Client: The target is a 4-oxalocrotonate tautomerase-like domain-containing protein from Actinomycetes.

Target sequence: MPHLTVHALESDLVGREAALIEKLTDAVVAVYGEWARSIAVVQLIGLPRGRWGIGGLSAEAPSPSVTFGIKEGAFSRPDADEIIARLVAGVTDAIAAVLGERVRSGVTIEFVGTRPGRSGVGGVVVTS

Starting minibinder: STPEENAELVIRKFLEEVVPSHYDLDNDADLKTVIRTFIKELVGDENAEETFRIAYKYIKRVMQ

Here is the predicted structure of the unmutated complex.
């Protein structure tokens, strides 16, 4: 499943959660197709001020960070660079549309690949 | 329409839309969710369990 974990300041998320989930889901669907909507996962993790450090100091206005879980084999596909570029652009656009253009330049996205046998669902190891 | 005919519609949609996306849909729960969503969209609830059984069996085998 496309699995997005978003870390942002709680103060940036309050009142915007539903819109952010919807727009992030739309961004994923734009790349993979409407069939992906039923399985796309978005989790929002709000941090209070004082718990987001940069350079050893508490950040006042950090931009969100995104971890995007995909299969490791996705990185080896002939179209991998294009797919990743579309996801980066679409996810960044969704965040900026909901949280404001001021966050856009600082949005970071990390793709985390899962190898066969290195994930589980419902107590069962995913073997492919 | 029969469950077999309905399953054919679901299988065709999967091959035309999911496979070309090149997304590796190997999570069995997610695969079942996608198939059930297609059944609901294309053929509704009539014989949905048998349609699912036929479509899931075929798609699972093809994805090996």
């Amino acid at each position: 499943m496309p699995h997005l974990t978003v870390h942002a300041l709680e103060s940036d998320l309050v009142g915007r959660e539903a819109a952010l989930i919807e727009k992030l889901t739309d961004a994923v669907v734009a790349v993979y197709g409407e069939w992906a909507r039923s399985i796309a996962v978005v989790q929002l993790i709000g941090l209070p001020r004082g718990r987001w450090g940069i350079g050893g100091l508490s950040a006042e206005a950090p931009s969100p960070s995104v971890t995007f879980g995909i299969k490791e084999g996705a990185f080896s596909r002939p179209d991998a660079d294009e797919i990743i570029a579309r996801l980066v652009a679409g996810v960044t656009d969704a965040i900026a549309a909901v949280l404001g253009e001021r966050v856009r330049s600082g949005v970071t996205i990390e793709f985390v690949g899962t190898r066969p046998g290195r994930s589980g669902v419902g107590g069962v190891v995913v073997t492919s | 329409s029969t469950p077999e005919e309905n399953a054919e519609l679901v299988i065709r949609k999967f091959l035309e839309e999911v496979v070309p996306s090149h997304y590796d849909l190997d999570n069995d729960a997610d695969l079942k969710t996608v198939i059930r969503t297609f059944i609901k969209e294309l053929v509704g609830d009539e014989n949905a369990e048998e349609t699912f059984r036929i479509a899931y069996k075929y798609i699972k085998r093809v994805m090996q």

Consultant: All structures and binding changes here are computed predictions, with no measurement to confirm them.

Client: Binder F38, in helix 3, packs against target W35. Does F38K weaken binding?

Consultant: Yes, predicted binding falls sharply, and the mutant has no reliable pose. Lysine probably fails to replace the ring's broad nonpolar surface and brings a charge that is costly to bury. The starting design remains our template, the best design so far.

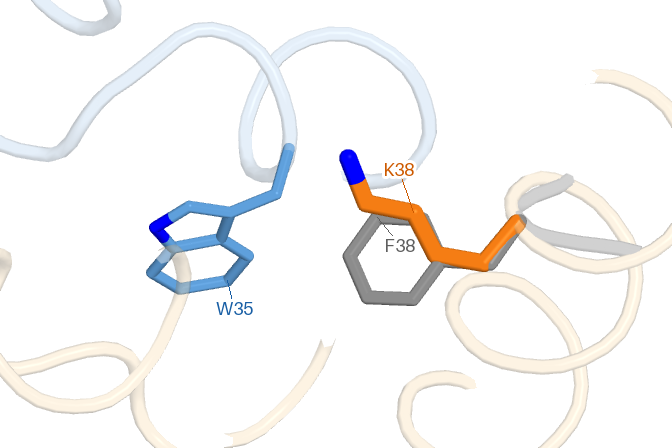
F38K beside target W35, overlaid on the template's pose, with the old side chain gray, the new one orange and the target's residues blue. The close-ups each come from a single predicted structure, whose polar contacts are dashed; the text goes by what most predictions agree on, which may be fewer bonds.

Client: Binder V18, in a loop, also rests on target W35. Which direction does binding move with V18T?

Consultant: Steeply downward in the prediction, with no dependable placement on the target. Threonine has nearly valine's shape, so the likely trouble is its hydroxyl in a hydrophobic contact.

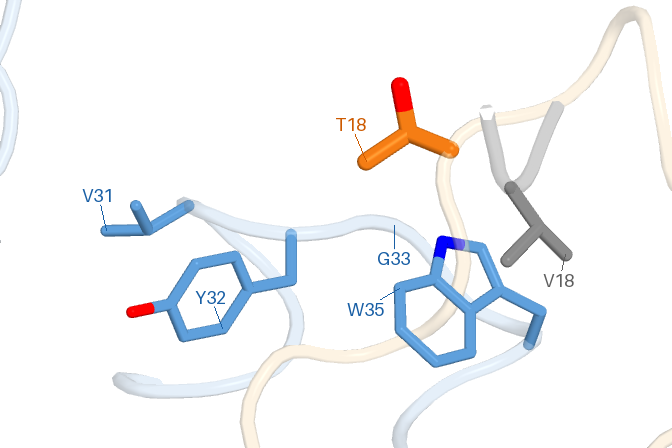
V18T overlaid on the template's pose, with target V31, Y32, G33 and W35.

Client: Binder V34 meets target W35 from helix 3. How would V34M change engagement?

Consultant: It weakens predicted engagement and leaves the pose uncertain. Methionine is still hydrophobic, but its longer, flexible chain may not fit valine's space.

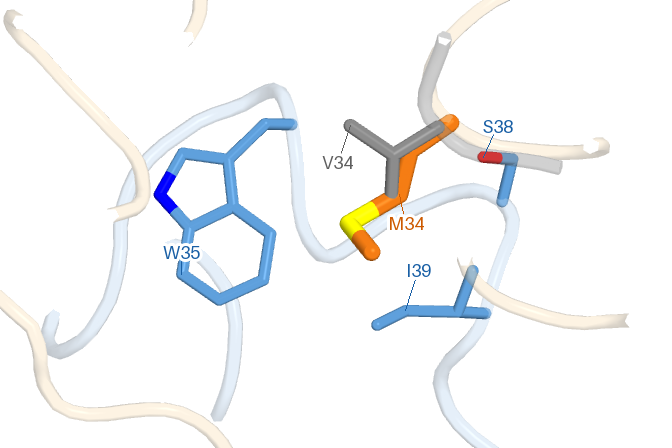
V34M with target W35, S38 and I39.

Client: Binder H22, in helix 2, packs against target R77 and hydrogen-bonds to it, including through the backbone. What's the verdict on H22Q?

Consultant: Indifferent: no real change is predicted. Glutamine only grazes target R77 and D79, which suggests that histidine's bonds add little in this template. H22 stays.

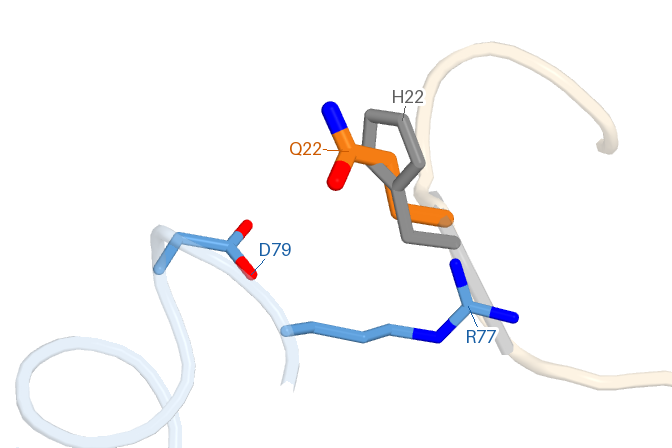
H22Q with target R77 and D79.

Client: Binder N27, in a loop, just brushes target V121. Does N27S weaken binding?

Consultant: No, predicted binding looks unaffected. Serine packs against target V121. The salt bridge to target K71 passes from binder D26 to D24, and D26 gains a hydrogen bond to target M1's backbone, while binder H22 loses its backbone bond to target R77. These exchanges may cancel out, and the template is unchanged.

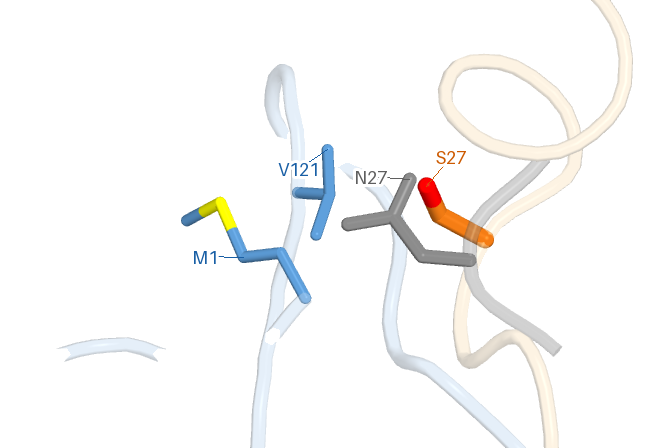
N27S with target M1 and V121.

Client: Binder E17, in helix 1, makes a backbone hydrogen bond to target W35. Which way does binding move with E17Y?

Consultant: Far downward, by prediction, and no trustworthy pose emerges. Tyrosine could make the same backbone bond, so that contact doesn't explain the loss. The bulky ring might disturb the local structure.

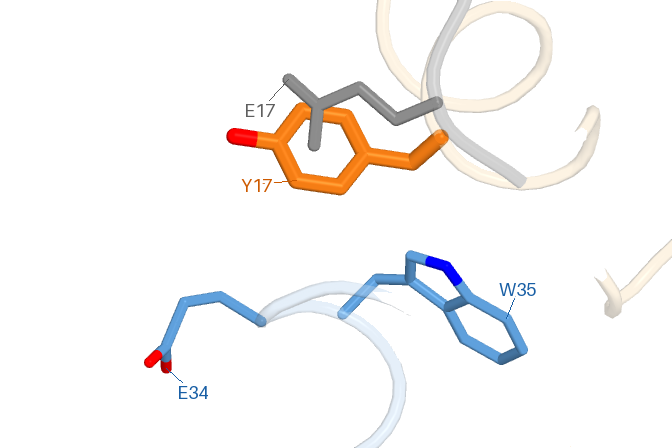
E17Y overlaid on the template's pose, with target E34 and W35.

Client: Binder E8, in helix 1, has no lasting contact with the target. How would E8R change engagement?

Consultant: Predicted engagement is about the same. Arginine makes no stable contact either, though binder H22 loses its backbone bond to target R77. The charge reversal is probably too far from the interface to matter, and it isn't kept.

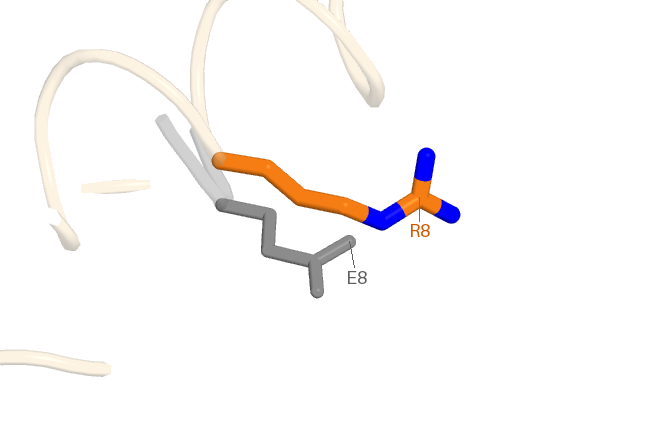
E8R, with no target residue near enough to draw.

Client: Back to binder F38 and its packing on target W35. What's the verdict on F38I?

Consultant: Very unfavorable: predicted binding is much weaker, with no settled pose. Isoleucine fares as lysine does, so hydrophobicity alone seems insufficient. The position probably needs the reach and flat face of the aromatic ring.

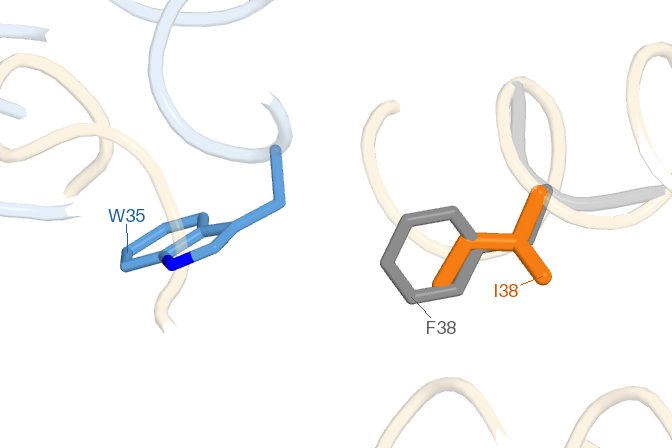
F38I overlaid on the template's pose, with target W35.

Client: Does V34L, at the binder's helix 3 contact with target W35, weaken binding?

Consultant: Yes, it is predicted to, and the placement becomes unreliable. Like methionine, leucine is larger than valine and lacks its branch next to the backbone, which points to a need for a particular shape.

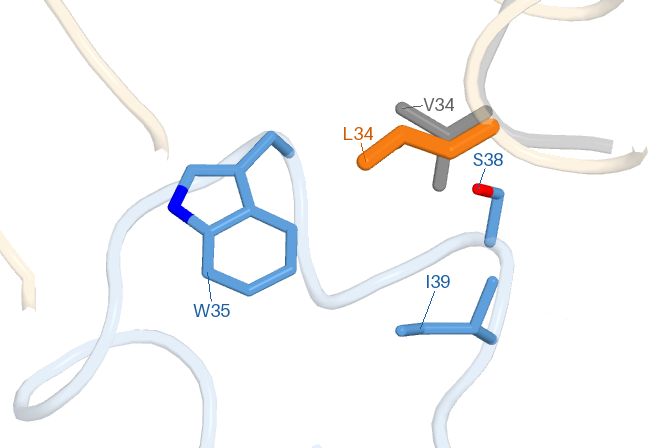
V34L with target W35, S38 and I39.

Client: Which direction does binding move with H22K, replacing the binder histidine that bonds and packs with target R77?

Consultant: Nowhere; the prediction stays flat. Lysine retains the backbone hydrogen bond and the packing with target R77. Neither apparently requires a ring, but H22 stays in the template.

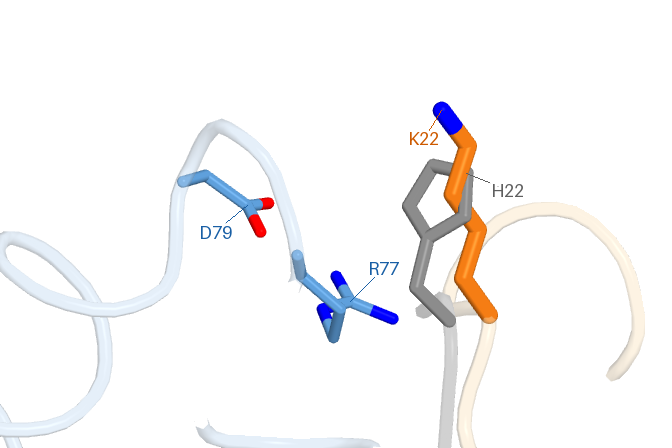
H22K with target R77 and D79.

Client: How would V34T change engagement, given that binder valine's packing against target W35?

Consultant: It weakens modelled engagement, and the pose is again in doubt. Threonine preserves the branching but adds polarity. Together, the three substitutions suggest that this position needs to be both compact and nonpolar.

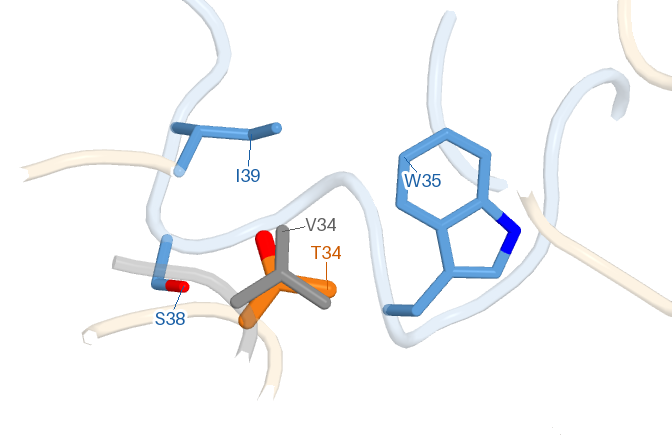
V34T with target W35, S38 and I39.

Client: Binder D26, in a loop, forms a salt bridge with target K71 and both hydrogen-bonds and packs with target S128. What's the verdict on D26M?

Consultant: Favorable: stronger predicted binding, and this mutant becomes the template. Methionine packs against target W35 and I39 and makes a backbone hydrogen bond to target K71. Covering hydrophobic surface plausibly pays more than a salt bridge that competes with water.

Other contacts shift too. Binder S21 gains hydrogen bonds to target Y32 and W35, and binder H22 packs against that tyrosine, while binder E17, H22 and Y23 lose hydrogen bonds involving backbone atoms.

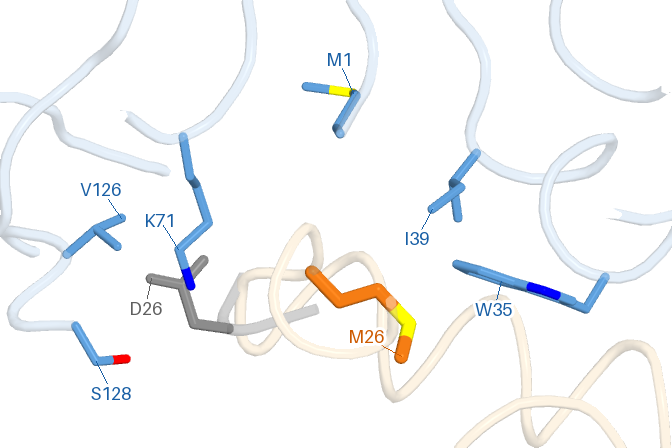
D26M with target M1, W35, I39, K71, V126 and S128.

Client: Binder H22 now packs against target Y32, R77 and I83, with a hydrogen bond to R77. Does H22N weaken binding?

Consultant: Yes, in this template it is predicted to. Asparagine makes only slight contact with target R77. Binder D24 also loses its salt bridge to that arginine, and binder T37 its packing on target S38. The smaller side chain probably cannot cover what histidine covers in this pose, so H22 stays.

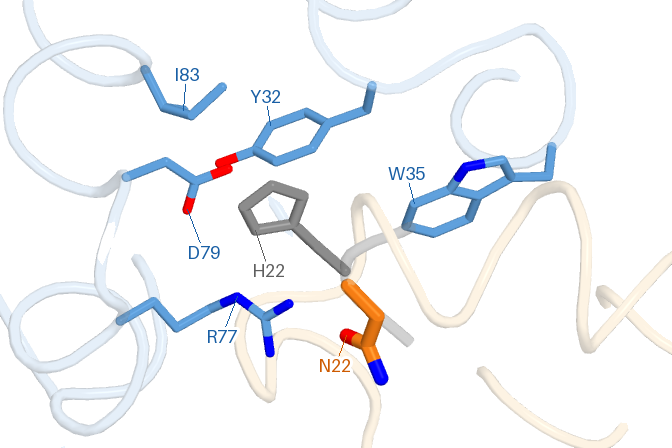
H22N with target Y32, W35, R77, D79 and I83.

Client: Which way does binding move with V18W, at the binder's loop contact with target W35?

Consultant: Predicted binding drops a long way, leaving no credible pose. Tryptophan is probably too large. With the threonine result, this suggests a tight, nonpolar space.

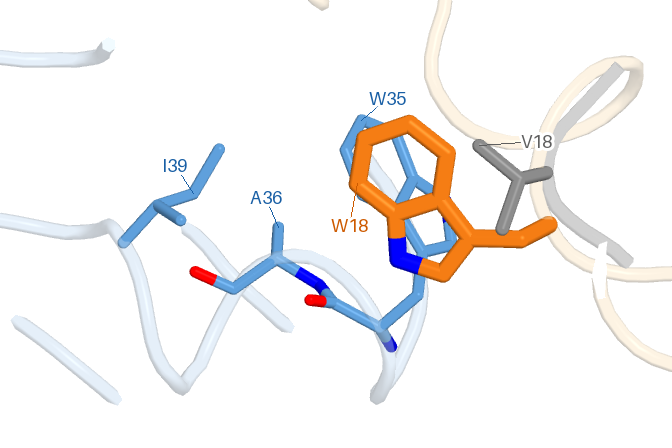
V18W overlaid on the template's pose, with target W35, A36 and I39.

Client: In this template, binder N27 packs against target V126. How would N27L change engagement?

Consultant: It greatly weakens predicted engagement, and the binder has no reliable placement. The contact alone doesn't explain this, since leucine should suit a valine neighbor. Serine is tolerated in the starting design, so the loop may need a small polar residue to hold its shape.

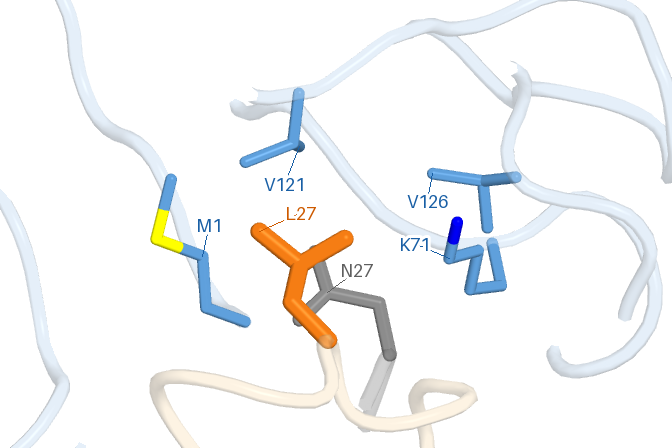
N27L with target M1, K71, V121 and V126.

Client: Binder V19 sits in a loop without any consistent target contact. What's the verdict on V19K?

Consultant: Favorable: predicted binding improves, and K19 joins M26 in the template. Lysine makes no lasting contact either, so the effect is presumably indirect, perhaps through the loop's conformation. Binder E17 regains its backbone bond to target W35, and binder H22 now packs against that tryptophan. Binder S21 leaves target Y32 and W35 to hydrogen-bond with target D79.

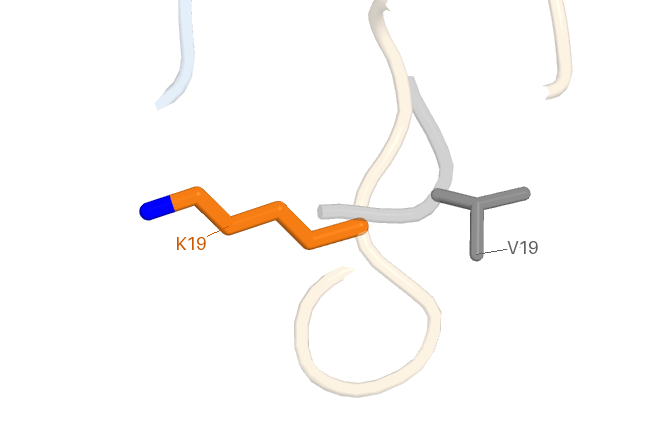
V19K with the old binder overlaid on the new pose and no target residue near enough to draw.

Client: With K19 in place, binder H22 packs against target Y32 and W35. Does H22N weaken binding here?

Consultant: No, it strengthens predicted binding and enters the template. Asparagine packs against target W35 and hydrogen-bonds to target R77. Binder S21 switches from target D79 to R77, while binder D24 and L25 lose packing on target A74 and I39, respectively.

The two H22N mutants differ only by V19K. That substitution probably repositions helix 2 so that the short amide can bond to the target's arginine.

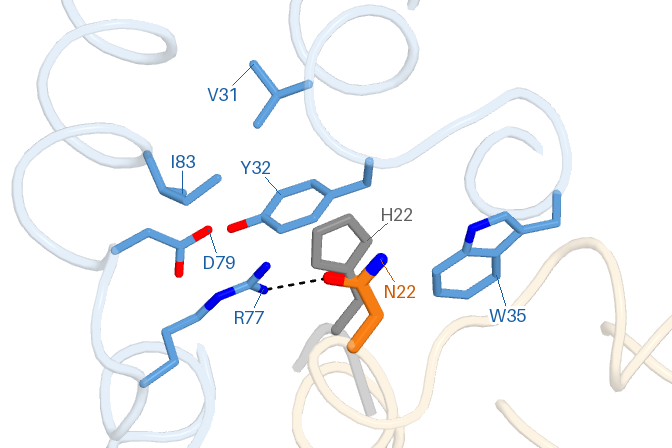
H22N with target V31, Y32, W35, R77, D79 and I83.

Client: Binder L25, in helix 2, packs against target P2, Y32, W35 and I70, and its backbone hydrogen-bonds to that of target M1. Which direction does binding move with L25V?

Consultant: Upward in the prediction, so V25 is kept. Valine preserves all those contacts. Binder D24 gains a salt bridge to target K71, while binder V34 no longer packs against target W35. The smaller side chain may seat helix 2 more comfortably, though the contacts don't settle the cause.

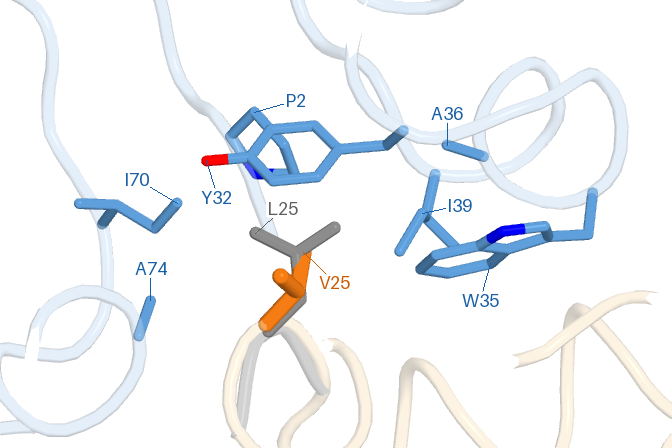
L25V with target P2, Y32, W35, A36, I39, I70 and A74.

Client: Which design is best overall?

Consultant: The one carrying V19K+H22N+L25V+D26M. It has a confidently modelled interface and is predicted to bind far better than the starting design.

Its sequence: STPEENAELVIRKFLEEVKPSNYDVMNDADLKTVIRTFIKELVGDENAEETFRIAYKYIKRVMQ

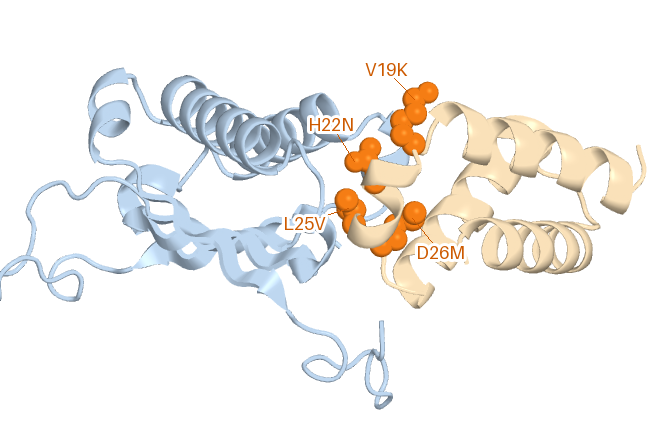
The whole final complex, with the target pale blue, the binder pale orange and the side chains that differ from the start as orange spheres.

Client: What does this target want from a binder?

Consultant: The predictions favor a closely fitted, mostly nonpolar surface around target W35: a compact valine at binder position 18, an aromatic ring at 38, and methionine at 26. Valine also suits binder position 25, against target P2, Y32, W35 and I70. It is the preferred residue tried at 34 too, although that W35 contact is absent from the final model.

Polar contacts flank this core. Binder S21 and N22 hydrogen-bond to target R77, with asparagine favored only once binder K19 is present, and binder D24 pairs with target K71. Binder V25 and D30 hydrogen-bond to target M1's backbone, while binder T33 and T37 rest on target S38, though D30 and these threonines are untested by substitution.

The predictions argue against polar or larger replacements at binder positions 18 and 34, against losing the ring at 38, and against tyrosine at 17 or leucine at 27. They favor fit over added bulk, and judging each substitution in the template that will carry it.